A tyrosine in a loop near the N-terminus is the landmark of this site on the head decoration protein from Enterobacterales. The starting design, an 80-residue helical minibinder, surrounds it with side chains from its first and fourth helices. All structures and outcomes here are computed, so treat them as plausible predictions that no measurement has checked.

Target: MKTSERYPVTQGDVIVNYASSLFDRTEVTAPSLPADVFCGDILDSKTFALFDSSAADAGKPIINLSNMSADGKPKTLVIVDRHVVITDFALRAKDAASKKAALEALTASGDIRLAINADYFKA

Starting binder: SLLRLMLEEGLELVKELKEEFQMSDKPANQLSRVVRALVKAMVKGESEAEFFKRYPKKKIGKHNYKMARWIFKQLAKEFN

In silico complex, binder last:
């Protein structure tokens, strides 16, 4: 199934719980964006392109929460920080393999955890 | 014809959902069951309100519900 519109991701689609509002989100300044970014995009911390696990010199994956147009100027983005529980259904990276690798890296320390509650995926 | 093929090709629907949303197998399979039901309902002329009265958040989960409502709206554009 293909659609002409992108699913409109919100911050509540990404962060489902947090220990404190002091740590769940932070800001990062991109010197420029290579493309428009949307909430739910997993970006490369060096380039701010969609995270690509196959890239030779990839930075760290970061989960962007801002909707921001690329216009060549520096942009301050809100990103997921730490001590949060996230869901992955609305997240996007360069491709599915990159998304899997990003989630593994992001959750490795335990500061970010994936929600495992079946209530989010009942059918 | 294409709609009928989608209804009978459950595996292909799962593939499309995985590609569209970069989902793993389990969430894609769960969402596909809801999407198949909503396509059948649309073919029979059931409204969005009628369908989601039978498939509330409590039954299908809030993420499936939100995504399925959006999918219903996208598909409704294609059939009208």

The first variant is R54K, in binder helix 3, where the arginine has no lasting contact with the target. The swap is predicted to be neutral. Lysine also stays clear of the interface and keeps the charge, so the starting design remains the running best.

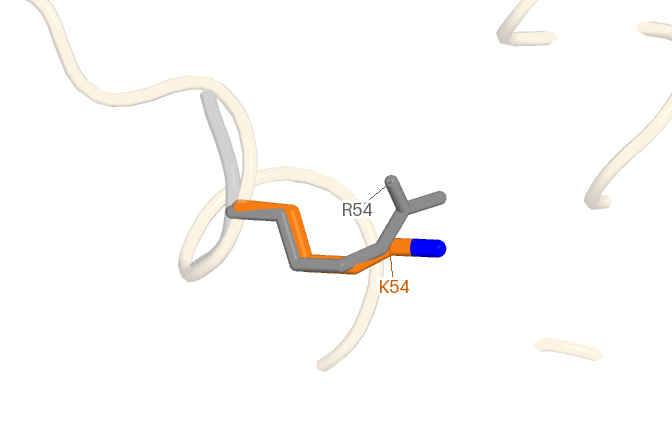
R54K, with the old side chain gray and the new one orange; target residues, blue in these close-ups, are too distant to appear here. Throughout, dashed lines are the polar contacts of just the one model drawn; the text counts only contacts that most of the models share.

I60L changes a loop isoleucine that grazes the target's Phe121 and Lys122. The score hardly moves. Leucine brushes target Asp119 instead, apparently trading one marginal contact for another.

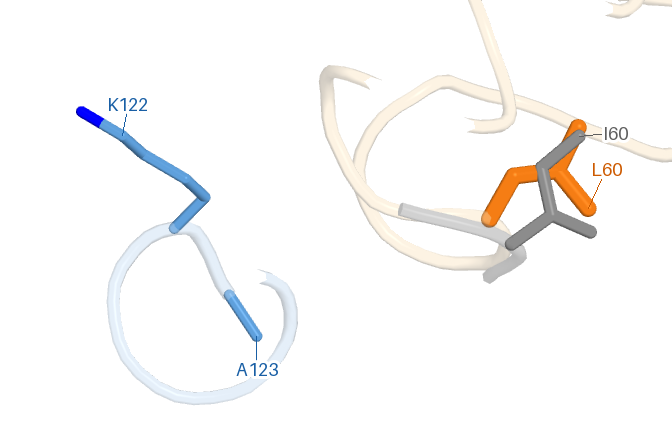
I60L beside target Lys122 and Ala123.

H63R replaces a helix 4 histidine resting against target Thr87, Phe89 and Tyr120. The modelled interface holds level, and histidine stays. Arginine lies against Phe89 and Asp119 and hydrogen-bonds to Asn117, while binder Lys66 leaves target Tyr7, so gains and losses may cancel.

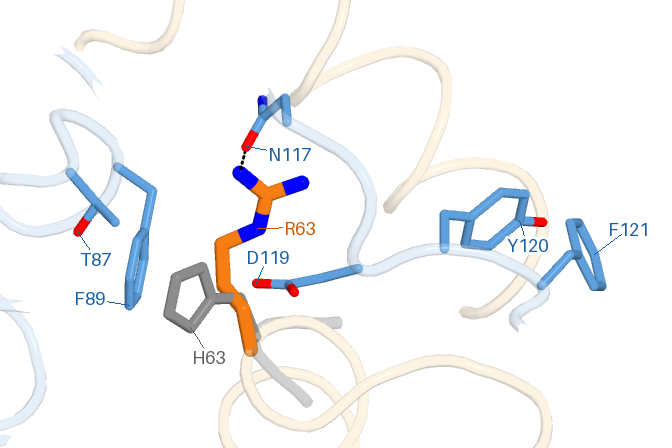
H63R among target Thr87, Phe89, Asn117, Asp119 and Tyr120.

E16D shortens a helix 1 glutamate that only skims target Met1. It is computed to make little difference and is not kept. Aspartate preserves the charge and the faint contact, although binder His63 slips off target Thr87.

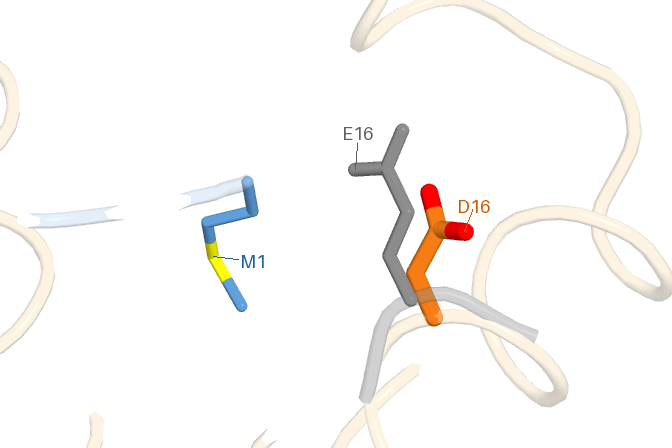
E16D next to target Met1.

Q22N shortens a loop glutamine that lies against target Arg92 and Asp95, hydrogen-bonds to the Ala93 backbone, and bonds to Lys99 through its own backbone. This variant is inferior by the score. It cannot be placed reliably on the target, but one possibility is that the shorter amide no longer reaches Ala93.

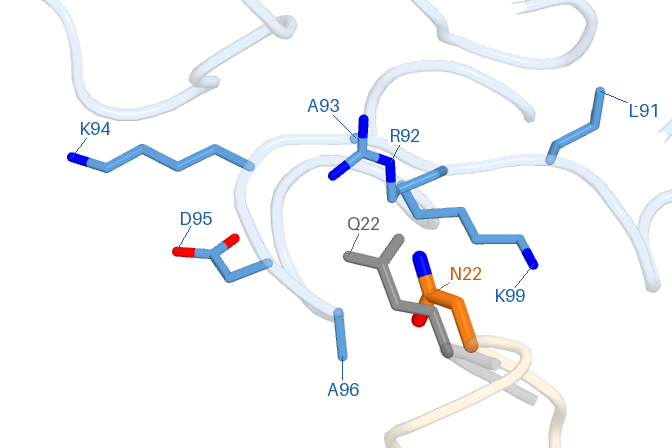
Q22N with target Arg92, Ala93, Asp95 and Lys99.

K26E+M67R changes a helix 2 lysine with no regular partner and a helix 4 methionine that sits against target Tyr7 and Phe89. The modelled interface improves, making this the running best. In a shifted pose, Arg67 stays against Phe89, hydrogen-bonds to its backbone and forms a salt bridge with target Asp119. Glu26 meets target Lys122 and bonds backbone to backbone with Ala123.

Binder Ser24, Asp25 and Pro27 also engage this C-terminal stretch, while His63 loses target Tyr120. Better charge matching and a hold on the tail probably help, but neither swap can be credited alone.

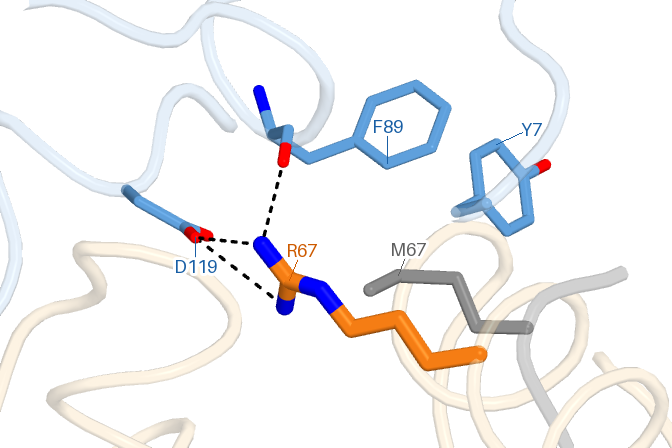
M67R with target Tyr7, Phe89 and Asp119.

K62I replaces a helix 4 lysine that makes no sustained contact. The swap is predicted to be helpful and is carried forward. Isoleucine just reaches target Asn117, and binder Gln22 gains contact with target Ala96, changes too small to explain the result clearly.

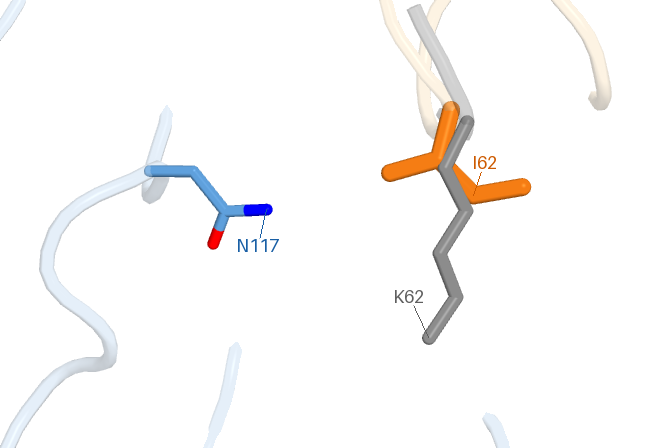
K62I near target Asn117.

E9R reverses the charge of a helix 1 residue with no settled target partner. The result is superior by the score and becomes the running best. The pose shifts, and Arg9 lies along target Thr3, hydrogen-bonding to its side chain and backbone. Binder Glu16 now bonds to Thr3 too and leans on Lys2. Securing the target's N-terminus seems to outweigh the hydrogen bonds lost to its Lys99, Lys122 and Ala123.

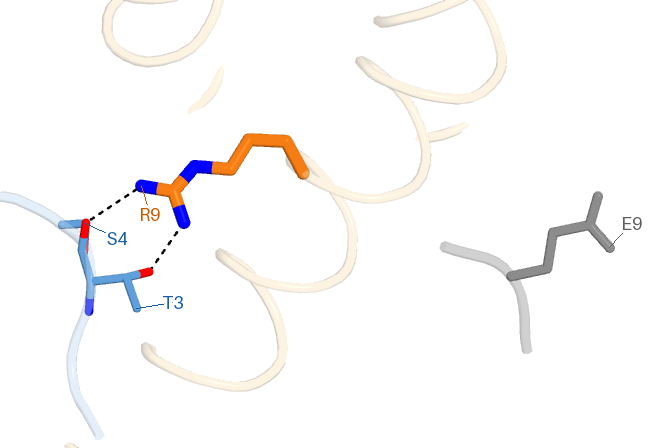
E9R with target Thr3 and Ser4, the old binder laid onto the new pose.

E12K reverses another helix 1 charge, at a glutamate in glancing contact with target Thr3. It is predicted to be harmless, with no gain to keep. Lysine touches Thr3 just as lightly, suggesting that the sign of the charge matters little here.

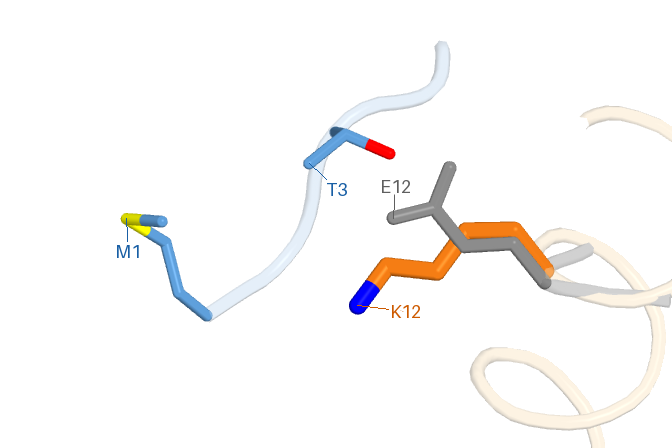
E12K near target Met1 and Thr3.

H63F+W70K alters two helix 4 residues: the histidine against target Thr87 and Phe89, and the tryptophan against Tyr7 and Pro8. The modelled interface deteriorates sharply, and no dependable pose emerges. Losing a broad ring that suits tyrosine and proline is a plausible cause, but so is losing the histidine's polarity, and the pair does not separate them.

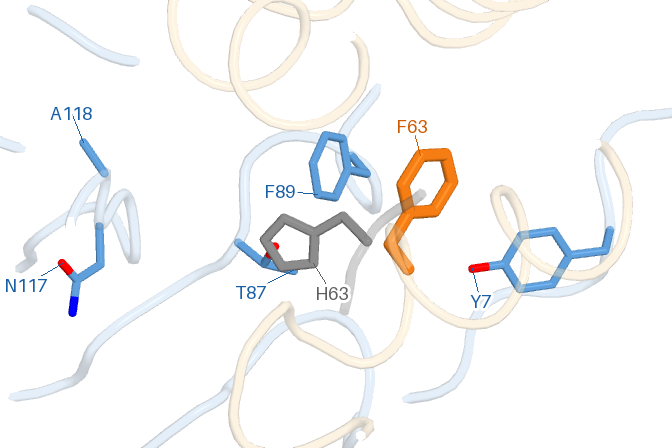
H63F with target Tyr7, Thr87, Phe89 and Asn117.

R9Y puts an aromatic ring in place of the arginine bonded to target Thr3. This is computed to be unfavorable. Tyrosine finds no stable partner, binder Glu16 releases Lys2 and Thr3, and the earlier bonds to target Lys99, Lys122 and Ala123 return. Arginine's reach and hydrogen-bond donors appear to supply what neither glutamate nor tyrosine does.

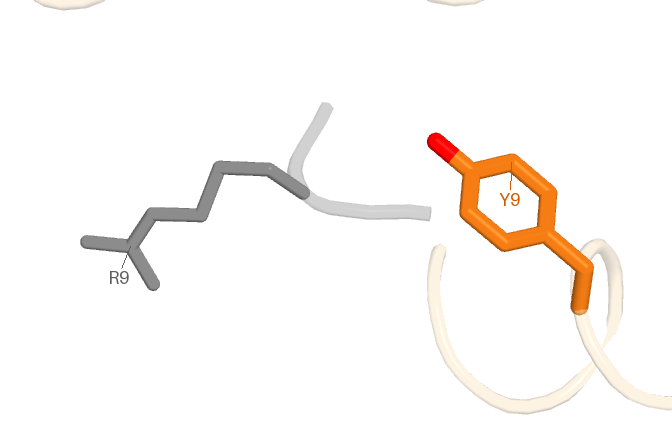
R9Y, the old binder laid onto the new pose, with no target residue near enough to draw.

E12Y revisits the glutamate at the edge of target Thr3. By the score, it is inferior to the running best. Tyrosine makes no lasting contact, the pose shifts, and binder Arg9 loses its bonds to Thr3, although bonds to the target's tail return. Since glutamate and lysine both serve, this position may prefer a flexible, charged side chain to a bulky ring.

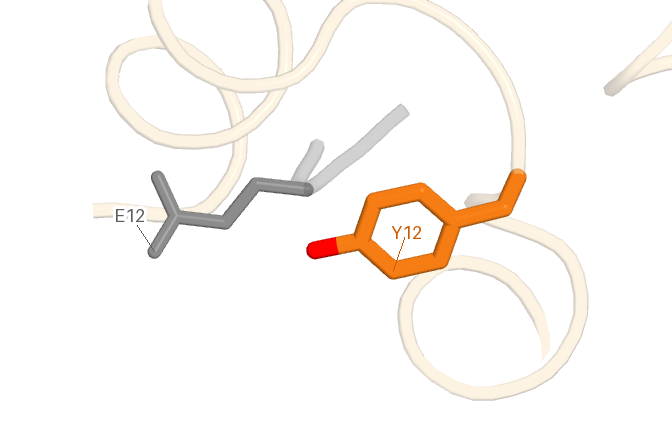
E12Y, the old binder overlaid on the new pose, with no target residue in drawing range.

E20W replaces a helix 1 glutamate that, in the running best, forms salt bridges with target Lys2, Arg6 and Arg92. The swap is predicted to be harmful. Tryptophan merely brushes target Glu5, and binder Arg9 loses its Thr3 bonds as the pose moves. A neutral ring cannot balance that positive cluster, which likely helps position the target's N-terminus.

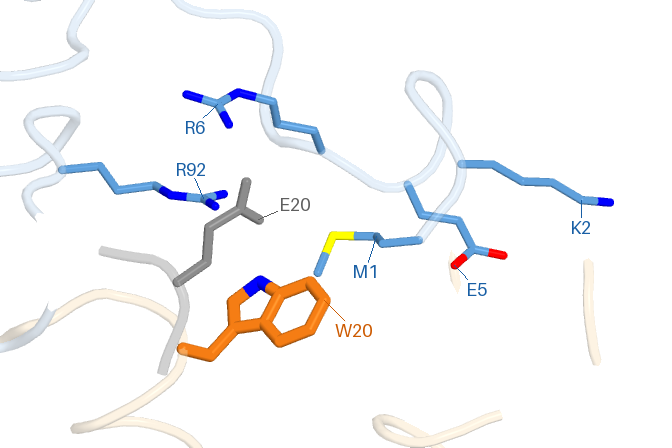
E20W among target Lys2, Glu5, Arg6 and Arg92.

L5K puts a charge on helix 1, where the leucine has no persistent target contact. It is computed to be favorable and joins the running best. Lysine has no steady partner either, so the effect seems indirect. Binder Ser24 and Asp25 now bond to the backbone of the target's tail while the Thr3 bonds persist, though binder Leu17 leaves target Tyr7.

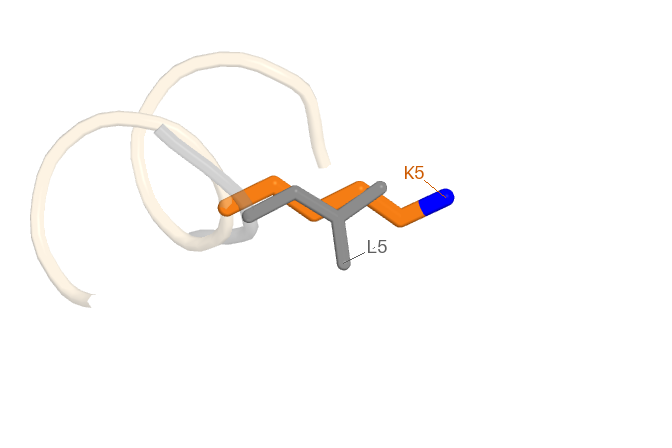
L5K, with no target residue close enough to show.

E16Y+Q74N changes the glutamate that now contacts target Lys2 and hydrogen-bonds to Thr3 and Ser4, along with a helix 4 glutamine that skims Glu5. The variant is far inferior by the score. Asn74 still skims Glu5, but Tyr16 disengages, binder Arg9 loses its Thr3 bonds, and Glu20 loses its bridge to Lys2. The contacts point toward position 16, although a contribution from Q74N cannot be excluded.

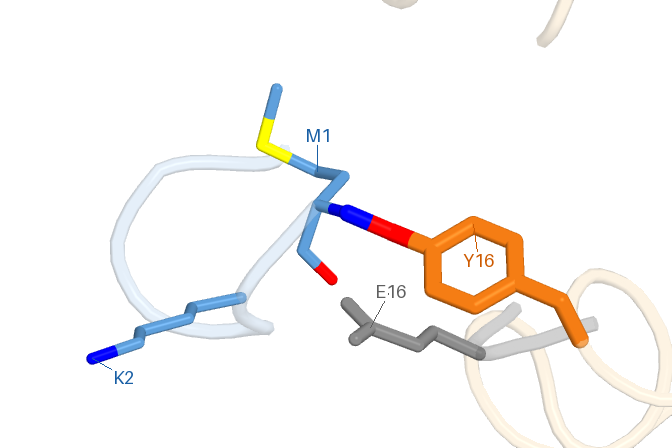
E16Y with target Met1 and Lys2, the old binder laid onto the new pose.

E16S changes only that glutamate, the partner of target Lys2, Thr3 and Ser4. The modelled interface deteriorates. Serine holds no contact, and the same Arg9 and Glu20 interactions vanish, although binder Leu17 regains target Tyr7. A long, acidic side chain probably supports this whole network. Aspartate was tolerated earlier, but that was before the network formed.

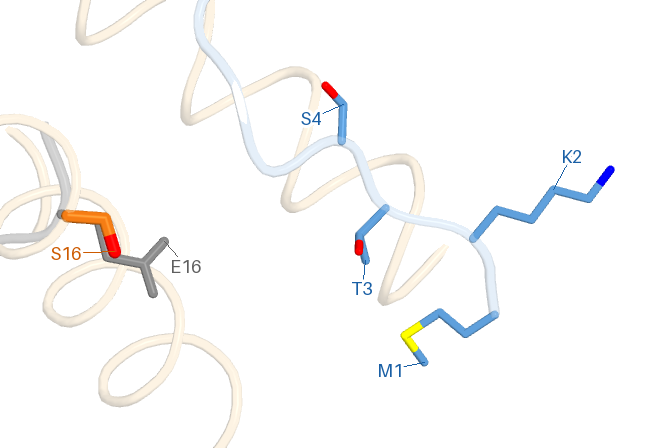
E16S beside target Met1, Lys2, Thr3 and Ser4.

The best design overall carries L5K+E9R+K26E+K62I+M67R. It is far superior to the start by the score, and its interface is predicted with confidence.

Final binder: SLLRKMLERGLELVKELKEEFQMSDEPANQLSRVVRALVKAMVKGESEAEFFKRYPKKKIGIHNYKRARWIFKQLAKEFN

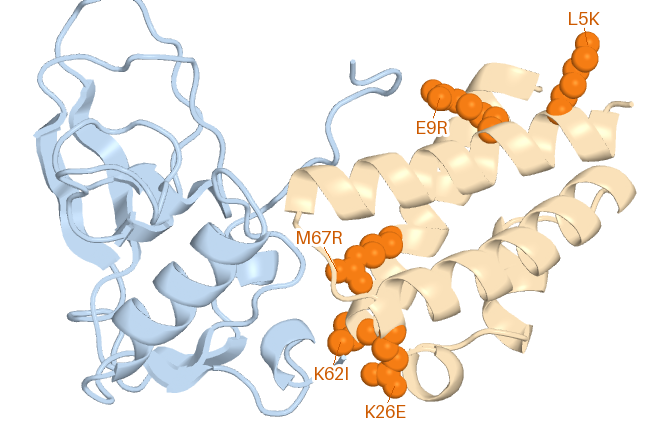
The final complex, with the target pale blue, the binder pale orange and the side chains that differ from the start as orange spheres.

The predictions favor a binder that holds both ends of this target. At the N-terminal end, that means arginine at binder position 9 and glutamate at 16 to hydrogen-bond around Thr3, plus glutamate at 20 facing Lys2, Arg6 and Arg92. At the C-terminal end, it means backbone-directed hydrogen bonds from binder residues 24 to 26, and arginine at 67 paired with Asp119.

Between them, the favored design sets the aromatic Phe21 and Trp70 against target Tyr7, His63 against Thr87 and Phe89, and a full-length Gln22 against the Ala93 backbone. Binder Lys66 and Lys77 meet target Asp13 and Glu5, while Lys5 and Ile62 help for less evident reasons. The predictions argue against shortening Gln22, putting serine at 16, placing aromatic rings at 9, 12, 20 and probably 16, or making the combined H63F+W70K swap.